The starting design is an antibody Fv directed at the Arabidopsis Costars family protein At4g33640.

Target sequence: MNVDEEIQKLEEEIHRLGSRQTDGSYKVTFGVLFNDDRCANIFEALVGTLRAAKKRKIVAFEGELLLQGVHDKVEITLRPTPPPPQAAAATAASS

Starting design: VH: QITLKESGPTLVKPTQTLTLTCTFSGFSLTYRLELISWIRQPPGKALEWLASIMGSGSNYYNPSLKSRLTVTKDTSKNQVVLTMTNMDPVDTATYYCARMDLGDFDYWGQGTLVTVSS VL: DIQMTQSPSSLSTSVGDRVTITCRASQDINKVVAWYQQKPGKAPKLLIYDASKLQSGVASRFSGSGSGTDFTFTISSLQPEDVATYFCQQDYKFPSTFGQGTKLEIK

Structure prediction before any mutation:
């Protein structure tokens, strides 16, 4: 599985395991992702996939380290898909 | 334009396996967060989500029914198939397939009533 | 799983009346609630999403409000065609779950 495919799968699993926010983002803790059996079967190196996704601005999380047992409560945010230009303008005007 | 339609048997005997097909048009399953879901409704009762599948083949099951459910897809035919084993009279319900776009079920099939009776 | 509890289970009112239906979530779900209308023998129809946003093509007499655990669905002036069962749905966390429904009738 290449990096693009891994990031696509990461998005799907964050959607499954996370909580949807009103801005269209999803939030899940690192511990929830790491301890999930399905994620363990999908990702060879989950932390590497998370760092690649962060570099691409697909996810956000604080800090540089994600160690099991230490950083289990670190929140991973999956950024929303950009809205269409007309919807984005309307949303910006109302906020 | 966007349509979904359920097909399969309307009468099943107890212990038999139910197989239902959802045929959809006007969209394609993708890697995005679009899902095809199976939802059932016993007569006069609440909706119950059964299973969902994405274009990637990732699937999700209601934990209370997981051992009885299988959902698969055939992307070349725009079809999703639900299999439910060991049917019982309490499983008598209208079975729907629906599209879930960002968590909301925006398009539904007409539904098909499946009666489980000897 | 997040439980959605509706009140009342049934309601009988007159044309022109204001109708209010409530839904309570078993935990904080922010505003991630949808409301559906289901007429007998028909598939559900989405009316309201994200607690208060009106789905395209839905009449303006339908509205929703709430945040956290308590949500309200309102029909400002009941019409004869509004006879249906109404139910809420949360999608804050997988699996998405539904309220048991409120059957609305006209006297």
């Amino acid at each position: 599985m290449n990096v693009d495919e891994e990031i696509q799968k990461l998005e799907e699993e964050i959607h499954r395991l996370g909580s949807r926010q009103t801005d269209g983002s999803y939030k899940v803790t690192f511990g929830v992702l790491f301890n999930d059996d399905r994620c363990a079967n999908i990702f060879e190196a989950l932390v590497g996939t998370l760092r690649a996704a962060k570099k691409r601005k697909i996810v956000a999380f604080e800090g540089e380290l994600l160690l099991q047992g230490v950083h289990d409560k670190v929140e991973i945010t999956l950024r929303p898909t950009p809205p269409p230009p007309q919807a984005a303008a309307a949303t910006a005007a109302s906020s | 334009q966007i349509t979904l339609k359920e097909s399969g048997p309307t009468l099943v005997k107890p212990t038999q396996t139910l197989t239902l097909t959802c045929t959809f048009s006007g969209f394609s399953l993708t890697y995005r967060l679009e899902l095809i879901s199976w939802i059932r409704q016993p007569p006069g009762k609440a909706l119950e989500w059964l299973a969902s599948i994405m274009g990637s083949g990732s699937n999700y099951y209601n934990p209370s029914l997981k051992s009885r459910l299988t959902v698969t897809k055939d992307t070349s035919k725009n079809q999703v198939v639900l299999t439910m084993t060991n049917m019982d009279p309490v499983d008598t319900a209208t079975y729907y397939c629906a599209r879930m776009d960002l968590g909301d079920f925006d398009y539904w099939g007409q539904g098909t009533l499946v009666t489980v009776s000897s | 799983d997040i439980q959605m509890t509706q009140s009342p289970s049934s309601l009988s009112t007159s044309v022109g009346d204001r109708v209010t239906i409530t839904c309570r979530a078993s935990q904080d779900i922010n505003k991630v609630v949808a409301w559906y209308q289901q007429k007998p023998g028909k598939a559900p129809k989405l009316l309201i999403y994200d607690a208060s946003k009106l789905q395209s093509g839905v009449a303006s007499r339908f509205s929703g409000s709430g945040s956290g655990t308590d949500f309200t669905f309102t029909i400002s002036s009941l019409q004869p065609e509004d006879v249906a069962t109404y139910f809420c749905q949360q999608d804050y966390k997988f699996p998405s779950t539904f309220g048991q429904g409120t059957k609305l009738e006209i006297k």

Numbering is sequential along each chain, and binder residues are marked heavy or light. The heavy chain lies along a target helix, with heavy Met54 against target Glu12, heavy Leu33 against His15 and heavy Tyr60 against Arg16. Light Asp50 and Asp91 form salt bridges to target Arg20 on a neighbouring strand. All structures and outcomes here are computed rather than measured, and may be mistaken.

## Candidate 1

What would you anticipate from heavy M54Y? A large predicted improvement, making this the current lead. In CDR-H2, methionine contacts only target Glu12. Tyrosine keeps that contact, rests against target His15 and hydrogen-bonds to it, while heavy Leu33 gains contact with target Glu11 and Glu12. A ring with a polar tip seems well suited to this helix face.

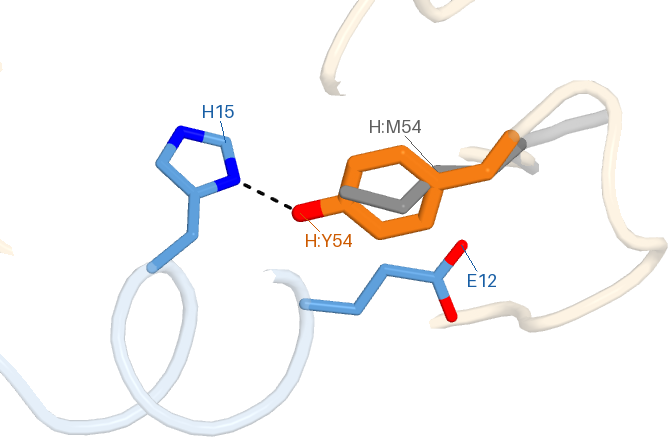
Heavy M54Y, with the old side chain overlaid in gray, the new one in orange, and target Glu12 and His15 in blue. These views use one predicted model apiece and draw its polar contacts as dashes; the description keeps to bonds found in a majority of the models.

## Candidate 2

Does heavy Y31F give the target a stronger partner? No, the prediction is an equivalent one, and the current lead stays. This CDR-H1 ring still lies against target Pro84 and adds Pro85, so its hydroxyl appears dispensable.

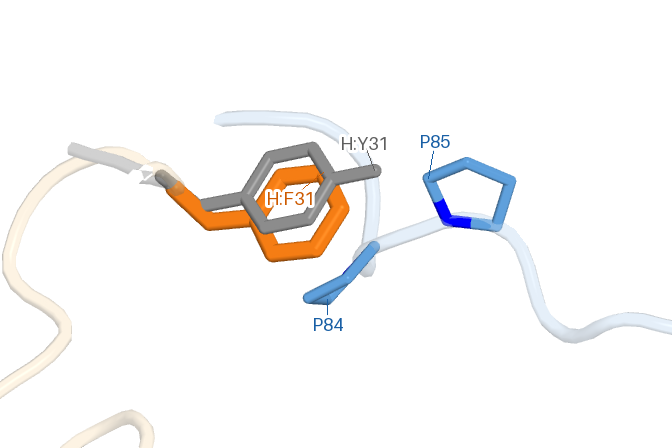
Heavy Y31F with target Pro84 and Pro85.

## Candidate 3

Does heavy L33V + heavy Y60D retain, exceed or fall short of the current lead's binding? It is predicted to fall short. Valine keeps target His15 but loses Glu11 and Glu12. Aspartate forms a salt bridge to target Arg38, giving up tyrosine's packing against Arg16 and Arg38 and its hydrogen bonds to Glu13 and the Glu12 backbone. Either shortened side chain could be responsible.

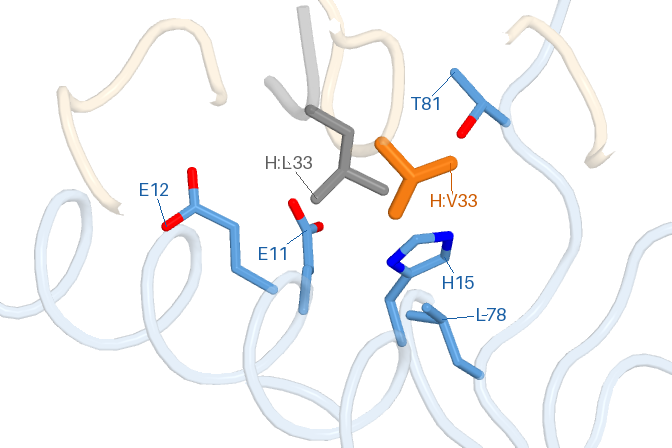
Heavy L33V with target Glu11, Glu12 and His15.

## Candidate 4

Is light V32W a tighter or looser binder than the current lead? Looser, as modelled. Valine in CDR-L1 rests against target Arg20. Tryptophan also reaches Gln21, Thr22 and Gly24 and hydrogen-bonds to the target backbone. These added contacts do not explain the decline.

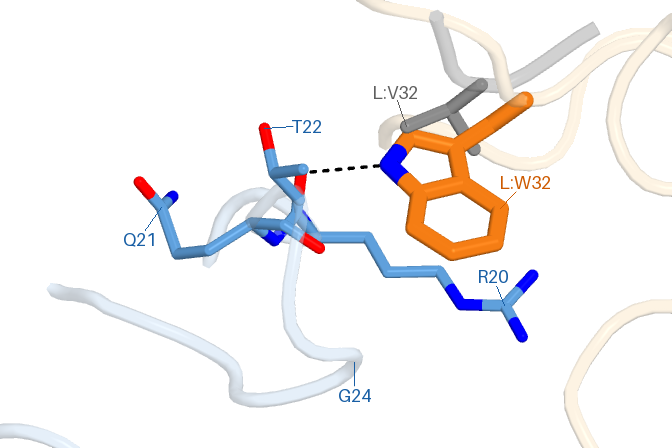
Light V32W with target Arg20, Gln21, Thr22 and Gly24.

## Candidate 5

Is heavy L35F favourable or unfavourable? It is predicted to be neutral and is not kept. Phenylalanine in CDR-H1 sits against target His15, which leucine only grazes, but heavy Leu33 and Tyr54 lose their packing there. The gain and losses may cancel.

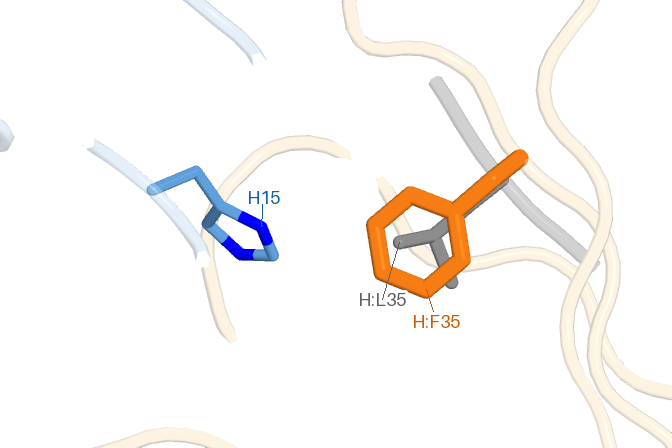
Heavy L35F with target His15.

## Candidate 6

What would you expect of light Y49P? Essentially no change in predicted binding, so the current lead stands. Neither residue makes lasting contact with the target from this framework position.

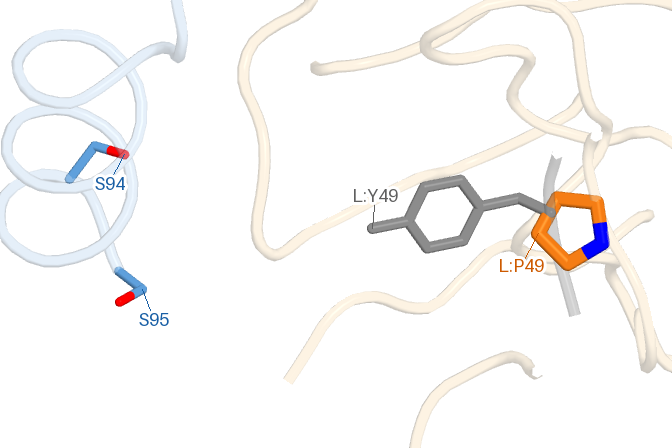
Light Y49P with target Ser94 and Ser95.

## Candidate 7

Does heavy Y60F make a stronger partner than the current lead? Yes, it is predicted to, and it is carried forward. Removing this CDR-H2 hydroxyl ends the hydrogen bonds to target Glu12 and Glu13, and the ring leaves Arg38 while staying on Arg16. Meanwhile, heavy Leu35 settles against target His15, and heavy Tyr54 hydrogen-bonds to the target's Glu12 backbone. The benefit may come from better seating of these neighbours.

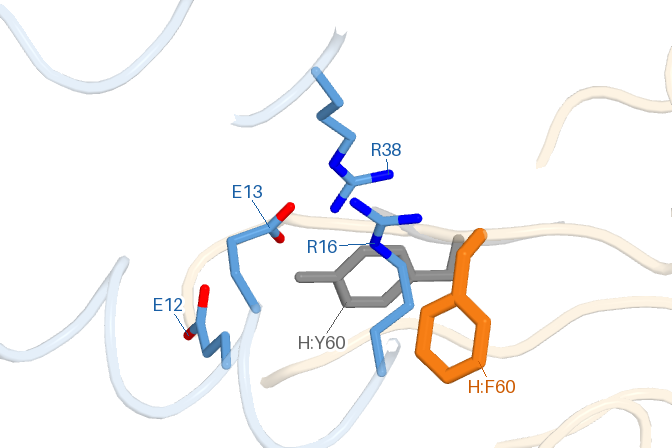
Heavy Y60F with target Glu12, Glu13, Arg16 and Arg38.

## Candidate 8

Does heavy R32Y + heavy N59W match, beat or trail the current lead? It matches in predicted binding and is not adopted. Arginine in CDR-H1 forms a salt bridge to target Glu11 and hydrogen-bonds to Thr81 and the backbone of Arg79 and Pro80. Tyrosine merely brushes target Gln8 and Glu12. Tryptophan preserves asparagine's backbone hydrogen bond to target Arg38. The contacts leave unclear why the losses cost so little.

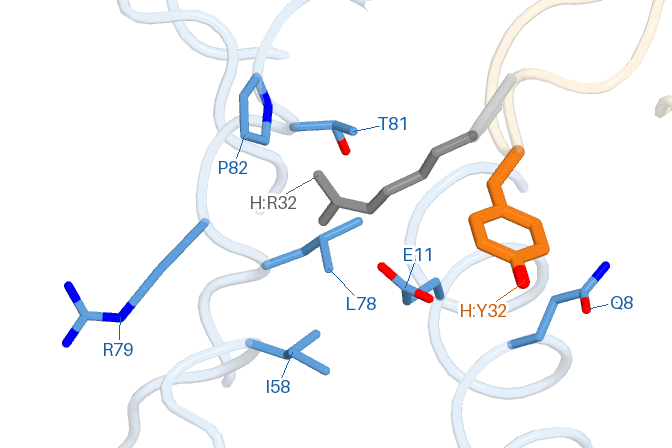
Heavy R32Y with target Gln8, Glu11, Arg79 and Thr81.

## Candidate 9

Does heavy R32T tighten or loosen binding? Neither, by prediction, and the current lead stays. Threonine touches target Glu11 without arginine's salt bridge or hydrogen bonds. Those polar contacts may barely repay the cost of displacing water and ordering a long side chain.

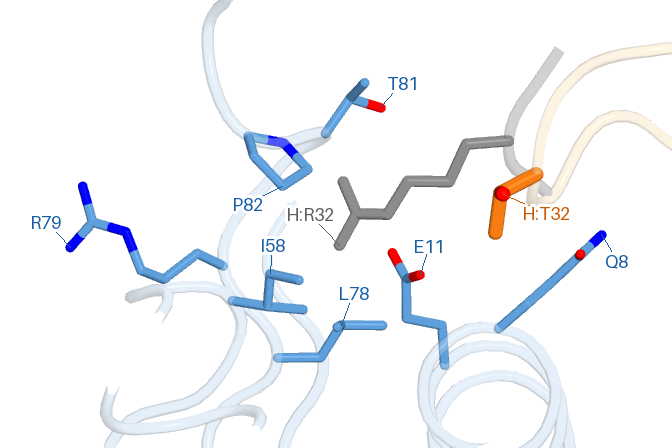
Heavy R32T with target Glu11, Arg79 and Thr81.

## Candidate 10

Is heavy L35G + light Y92T favourable or unfavourable? Strongly unfavourable in the prediction. In the current lead, the leucine meets target His15, while the CDR-L3 tyrosine lies against Ser19 and pairs backbone to backbone with Arg20. The candidate cannot be placed reliably on the target, so its contacts are unknown, and neither mutation can be singled out.

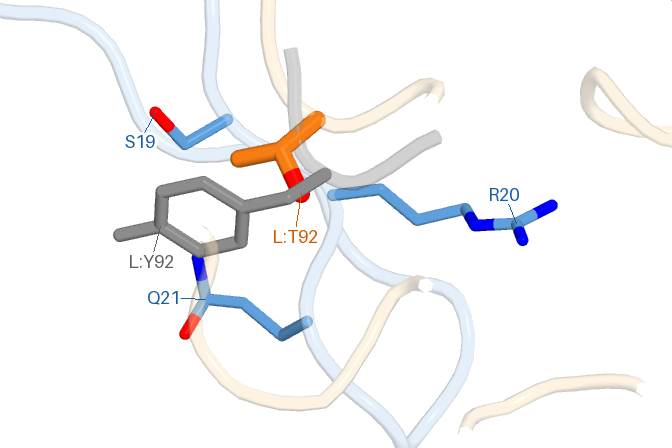
Light Y92T with target Ser19, Arg20 and Gln21.

## Candidate 11

What would you anticipate from heavy L33V alone? A decline in predicted binding. Leucine in CDR-H1 spans target Glu11, Glu12 and His15, whereas valine only skims Thr81. Heavy Leu35 also loses target His15. Valine is probably too short to fill this space against the helix.

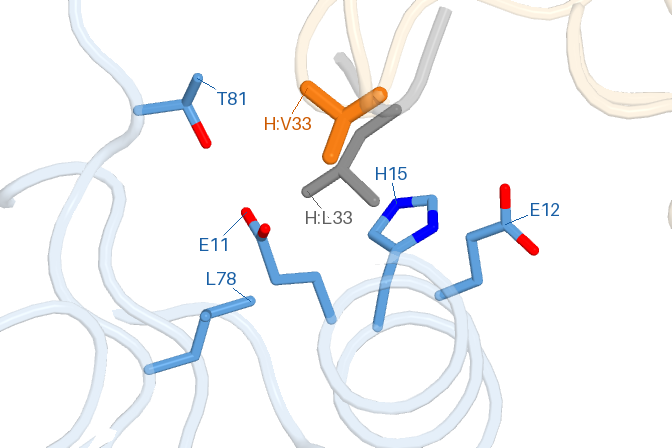
Heavy L33V with target Glu11, Glu12, His15 and Thr81.

## Candidate 12

Does heavy R32I offer the target a stronger partner? No, it is modelled as equivalent and is not kept. Isoleucine lies against target Gln8, Glu11 and Thr81 without arginine's polar bonds, again suggesting that these are optional.

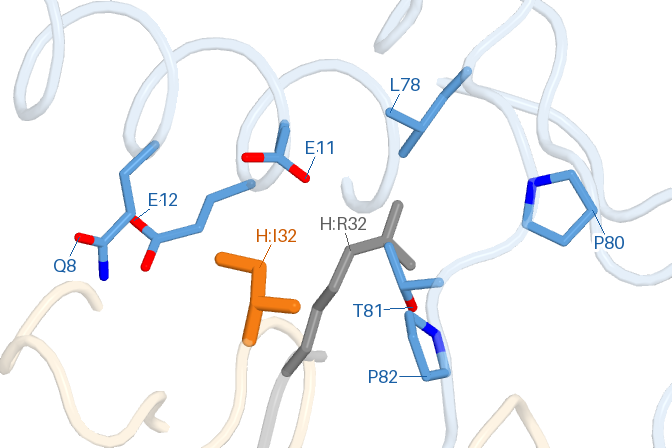
Heavy R32I with target Gln8, Glu11 and Thr81.

## Candidate 13

Does heavy Y31P + heavy L35F retain, exceed or fall short of the current lead's binding? It is predicted to fall far short. Proline touches target Gln8 instead of Pro84, while phenylalanine keeps His15. Heavy Phe60 gains target Arg38, but heavy Arg32 and Tyr54 lose hydrogen bonds to the target backbone, and heavy Asp104 loses its salt bridge to target Arg20. Since heavy L35F is neutral in an earlier lead, proline reshaping CDR-H1 is a plausible cause, though it is not tested alone.

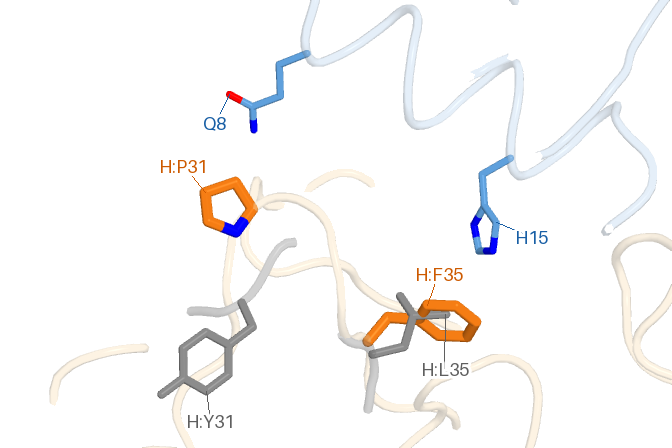
Heavy Y31P + heavy L35F, with the old binder overlaid, beside target Gln8 and His15.

## Candidate 14

Is heavy S28K a tighter or looser binder? Neither: computed affinity is about that of the current lead, which stays. Both residues lack steady target contact at this CDR-H1 position, so the added charge seems to find no partner.

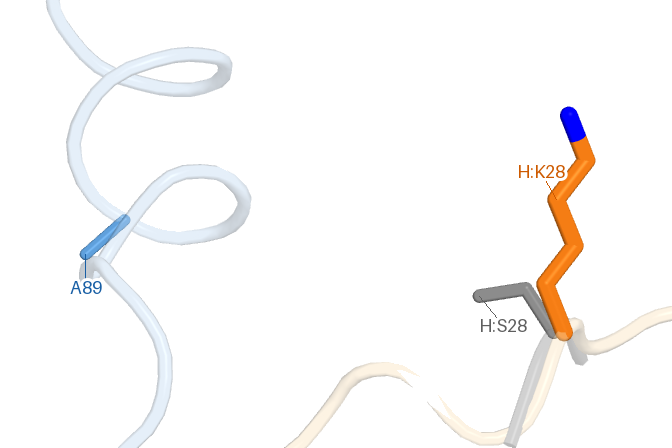
Heavy S28K with target Ala89.

## Candidate 15

Does heavy N59K help or hurt binding? It is predicted to hurt. The CDR-H2 backbone still hydrogen-bonds to target Arg38, and contacts appear elsewhere with Ser19, Arg38 and Pro82. However, heavy Leu35 loses target His15, and heavy Arg32 and Tyr54 lose hydrogen bonds to the target backbone. A positive charge near the target's arginines may unsettle the fit.

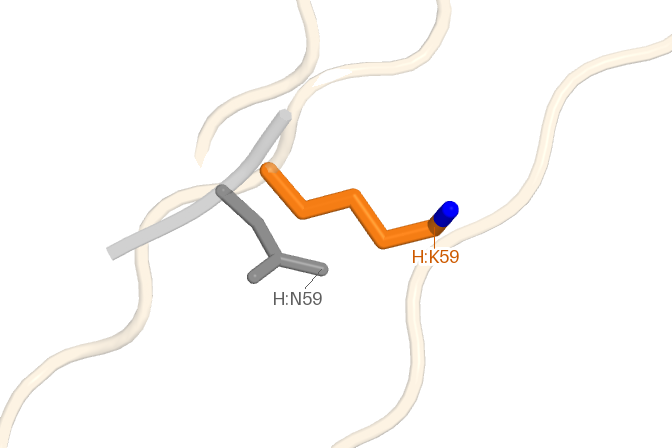
Heavy N59K, with no target residue close enough to draw.

## Candidate 16

What would you expect from heavy Y31F + heavy L35Q? A large predicted decline. Phenylalanine keeps target Pro84, but glutamine hardly reaches His15. Heavy Tyr54 and light Phe94 also lose their packing on that histidine, though contacts with target Thr22 and Arg38 appear. Heavy Y31F is neutral in an earlier lead, so the likelier cause is polar glutamine disrupting the hydrophobic group around target His15.

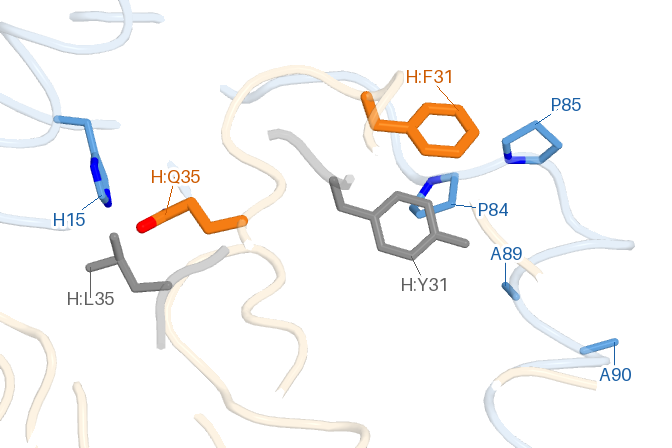
Heavy Y31F + heavy L35Q with target His15, Pro84 and Pro85.

## Candidate 17

Does light F94L give the target a stronger partner? No, the prediction is a weaker one. Phenylalanine in CDR-L3 covers target His15 and Arg16, while leucine reaches only Arg16. Heavy Leu35 also loses target His15, and heavy Tyr54 loses its bond to the Glu12 backbone. The broad ring probably helps hold this patch together.

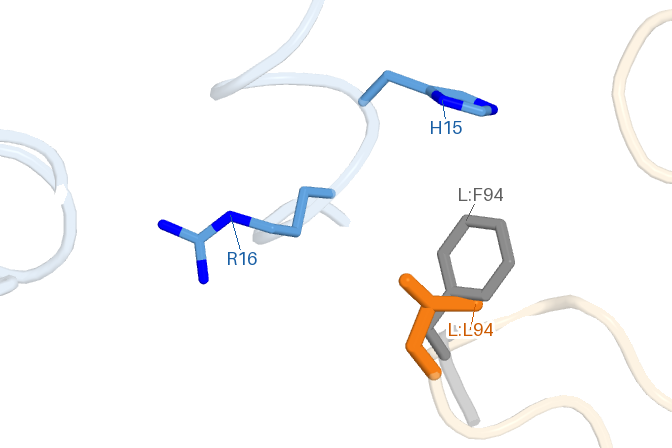
Light F94L with target His15 and Arg16.

## Candidate 18

Does heavy D101L + light S96I retain, exceed or fall short of the current lead's binding? It is predicted to exceed it, and both mutations are kept. Leucine in CDR-H3 meets target Pro84, where aspartate has no steady contact. Light position 96 in CDR-L3 makes no lasting target contact before or after. Heavy Tyr31 gains target Pro83 and a hydrogen bond to the Pro82 backbone, while heavy Arg32 loses its bond to target Pro80 and heavy Asp104 its salt bridge to target Arg20. A nonpolar side chain plausibly suits the prolines, but neither mutation is tested alone.

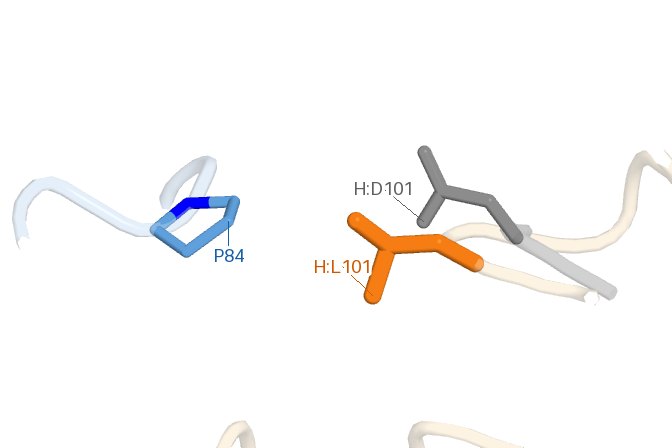
Heavy D101L with target Pro84.

## What the target favours

The best design combines heavy M54Y + heavy Y60F + heavy D101L + light S96I. It is predicted to bind far better than the start, with a confidently modelled interface.

Final design: VH: QITLKESGPTLVKPTQTLTLTCTFSGFSLTYRLELISWIRQPPGKALEWLASIYGSGSNFYNPSLKSRLTVTKDTSKNQVVLTMTNMDPVDTATYYCARMLLGDFDYWGQGTLVTVSS VL: DIQMTQSPSSLSTSVGDRVTITCRASQDINKVVAWYQQKPGKAPKLLIYDASKLQSGVASRFSGSGSGTDFTFTISSLQPEDVATYFCQQDYKFPITFGQGTKLEIK

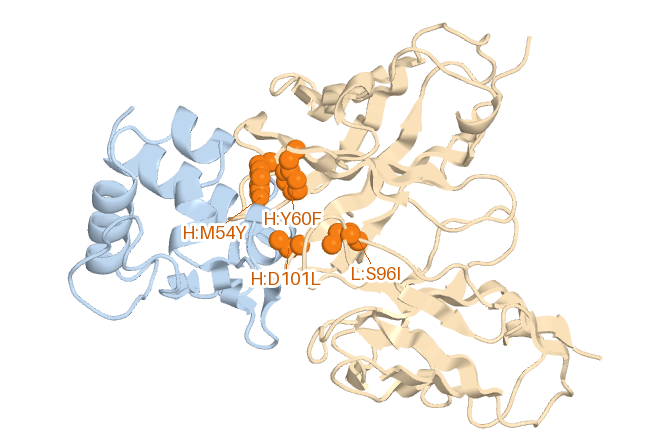
The final complex, with the target pale blue, the binder pale orange and side chains that differ from the start as orange spheres.

The predictions favour aromatic and hydrophobic side chains around target Glu12, His15 and Arg16: tyrosine at heavy 54, phenylalanine at heavy 60 and light 94, and leucine at heavy 33 and 35. At target Arg20, the best design retains light Asp50 and Asp91 for charge pairing, compact light Val32, and backbone hydrogen bonds from light Tyr92 and heavy Leu102. The target's prolines appear to suit a ring at heavy 31 and perhaps leucine at heavy 101. Heavy 32 tolerates varied side chains despite arginine's extensive contacts.

The predictions argue against shortening heavy Leu33, swapping light Phe94 for leucine, or placing tryptophan at light 32 or lysine at heavy 59. Proline at heavy 31, glycine or glutamine at heavy 35, aspartate at heavy 60 and threonine at light 92 are also suspect, though each appears only in a pair. Overall, they favour keeping target His15 snugly surrounded over simply adding contacts.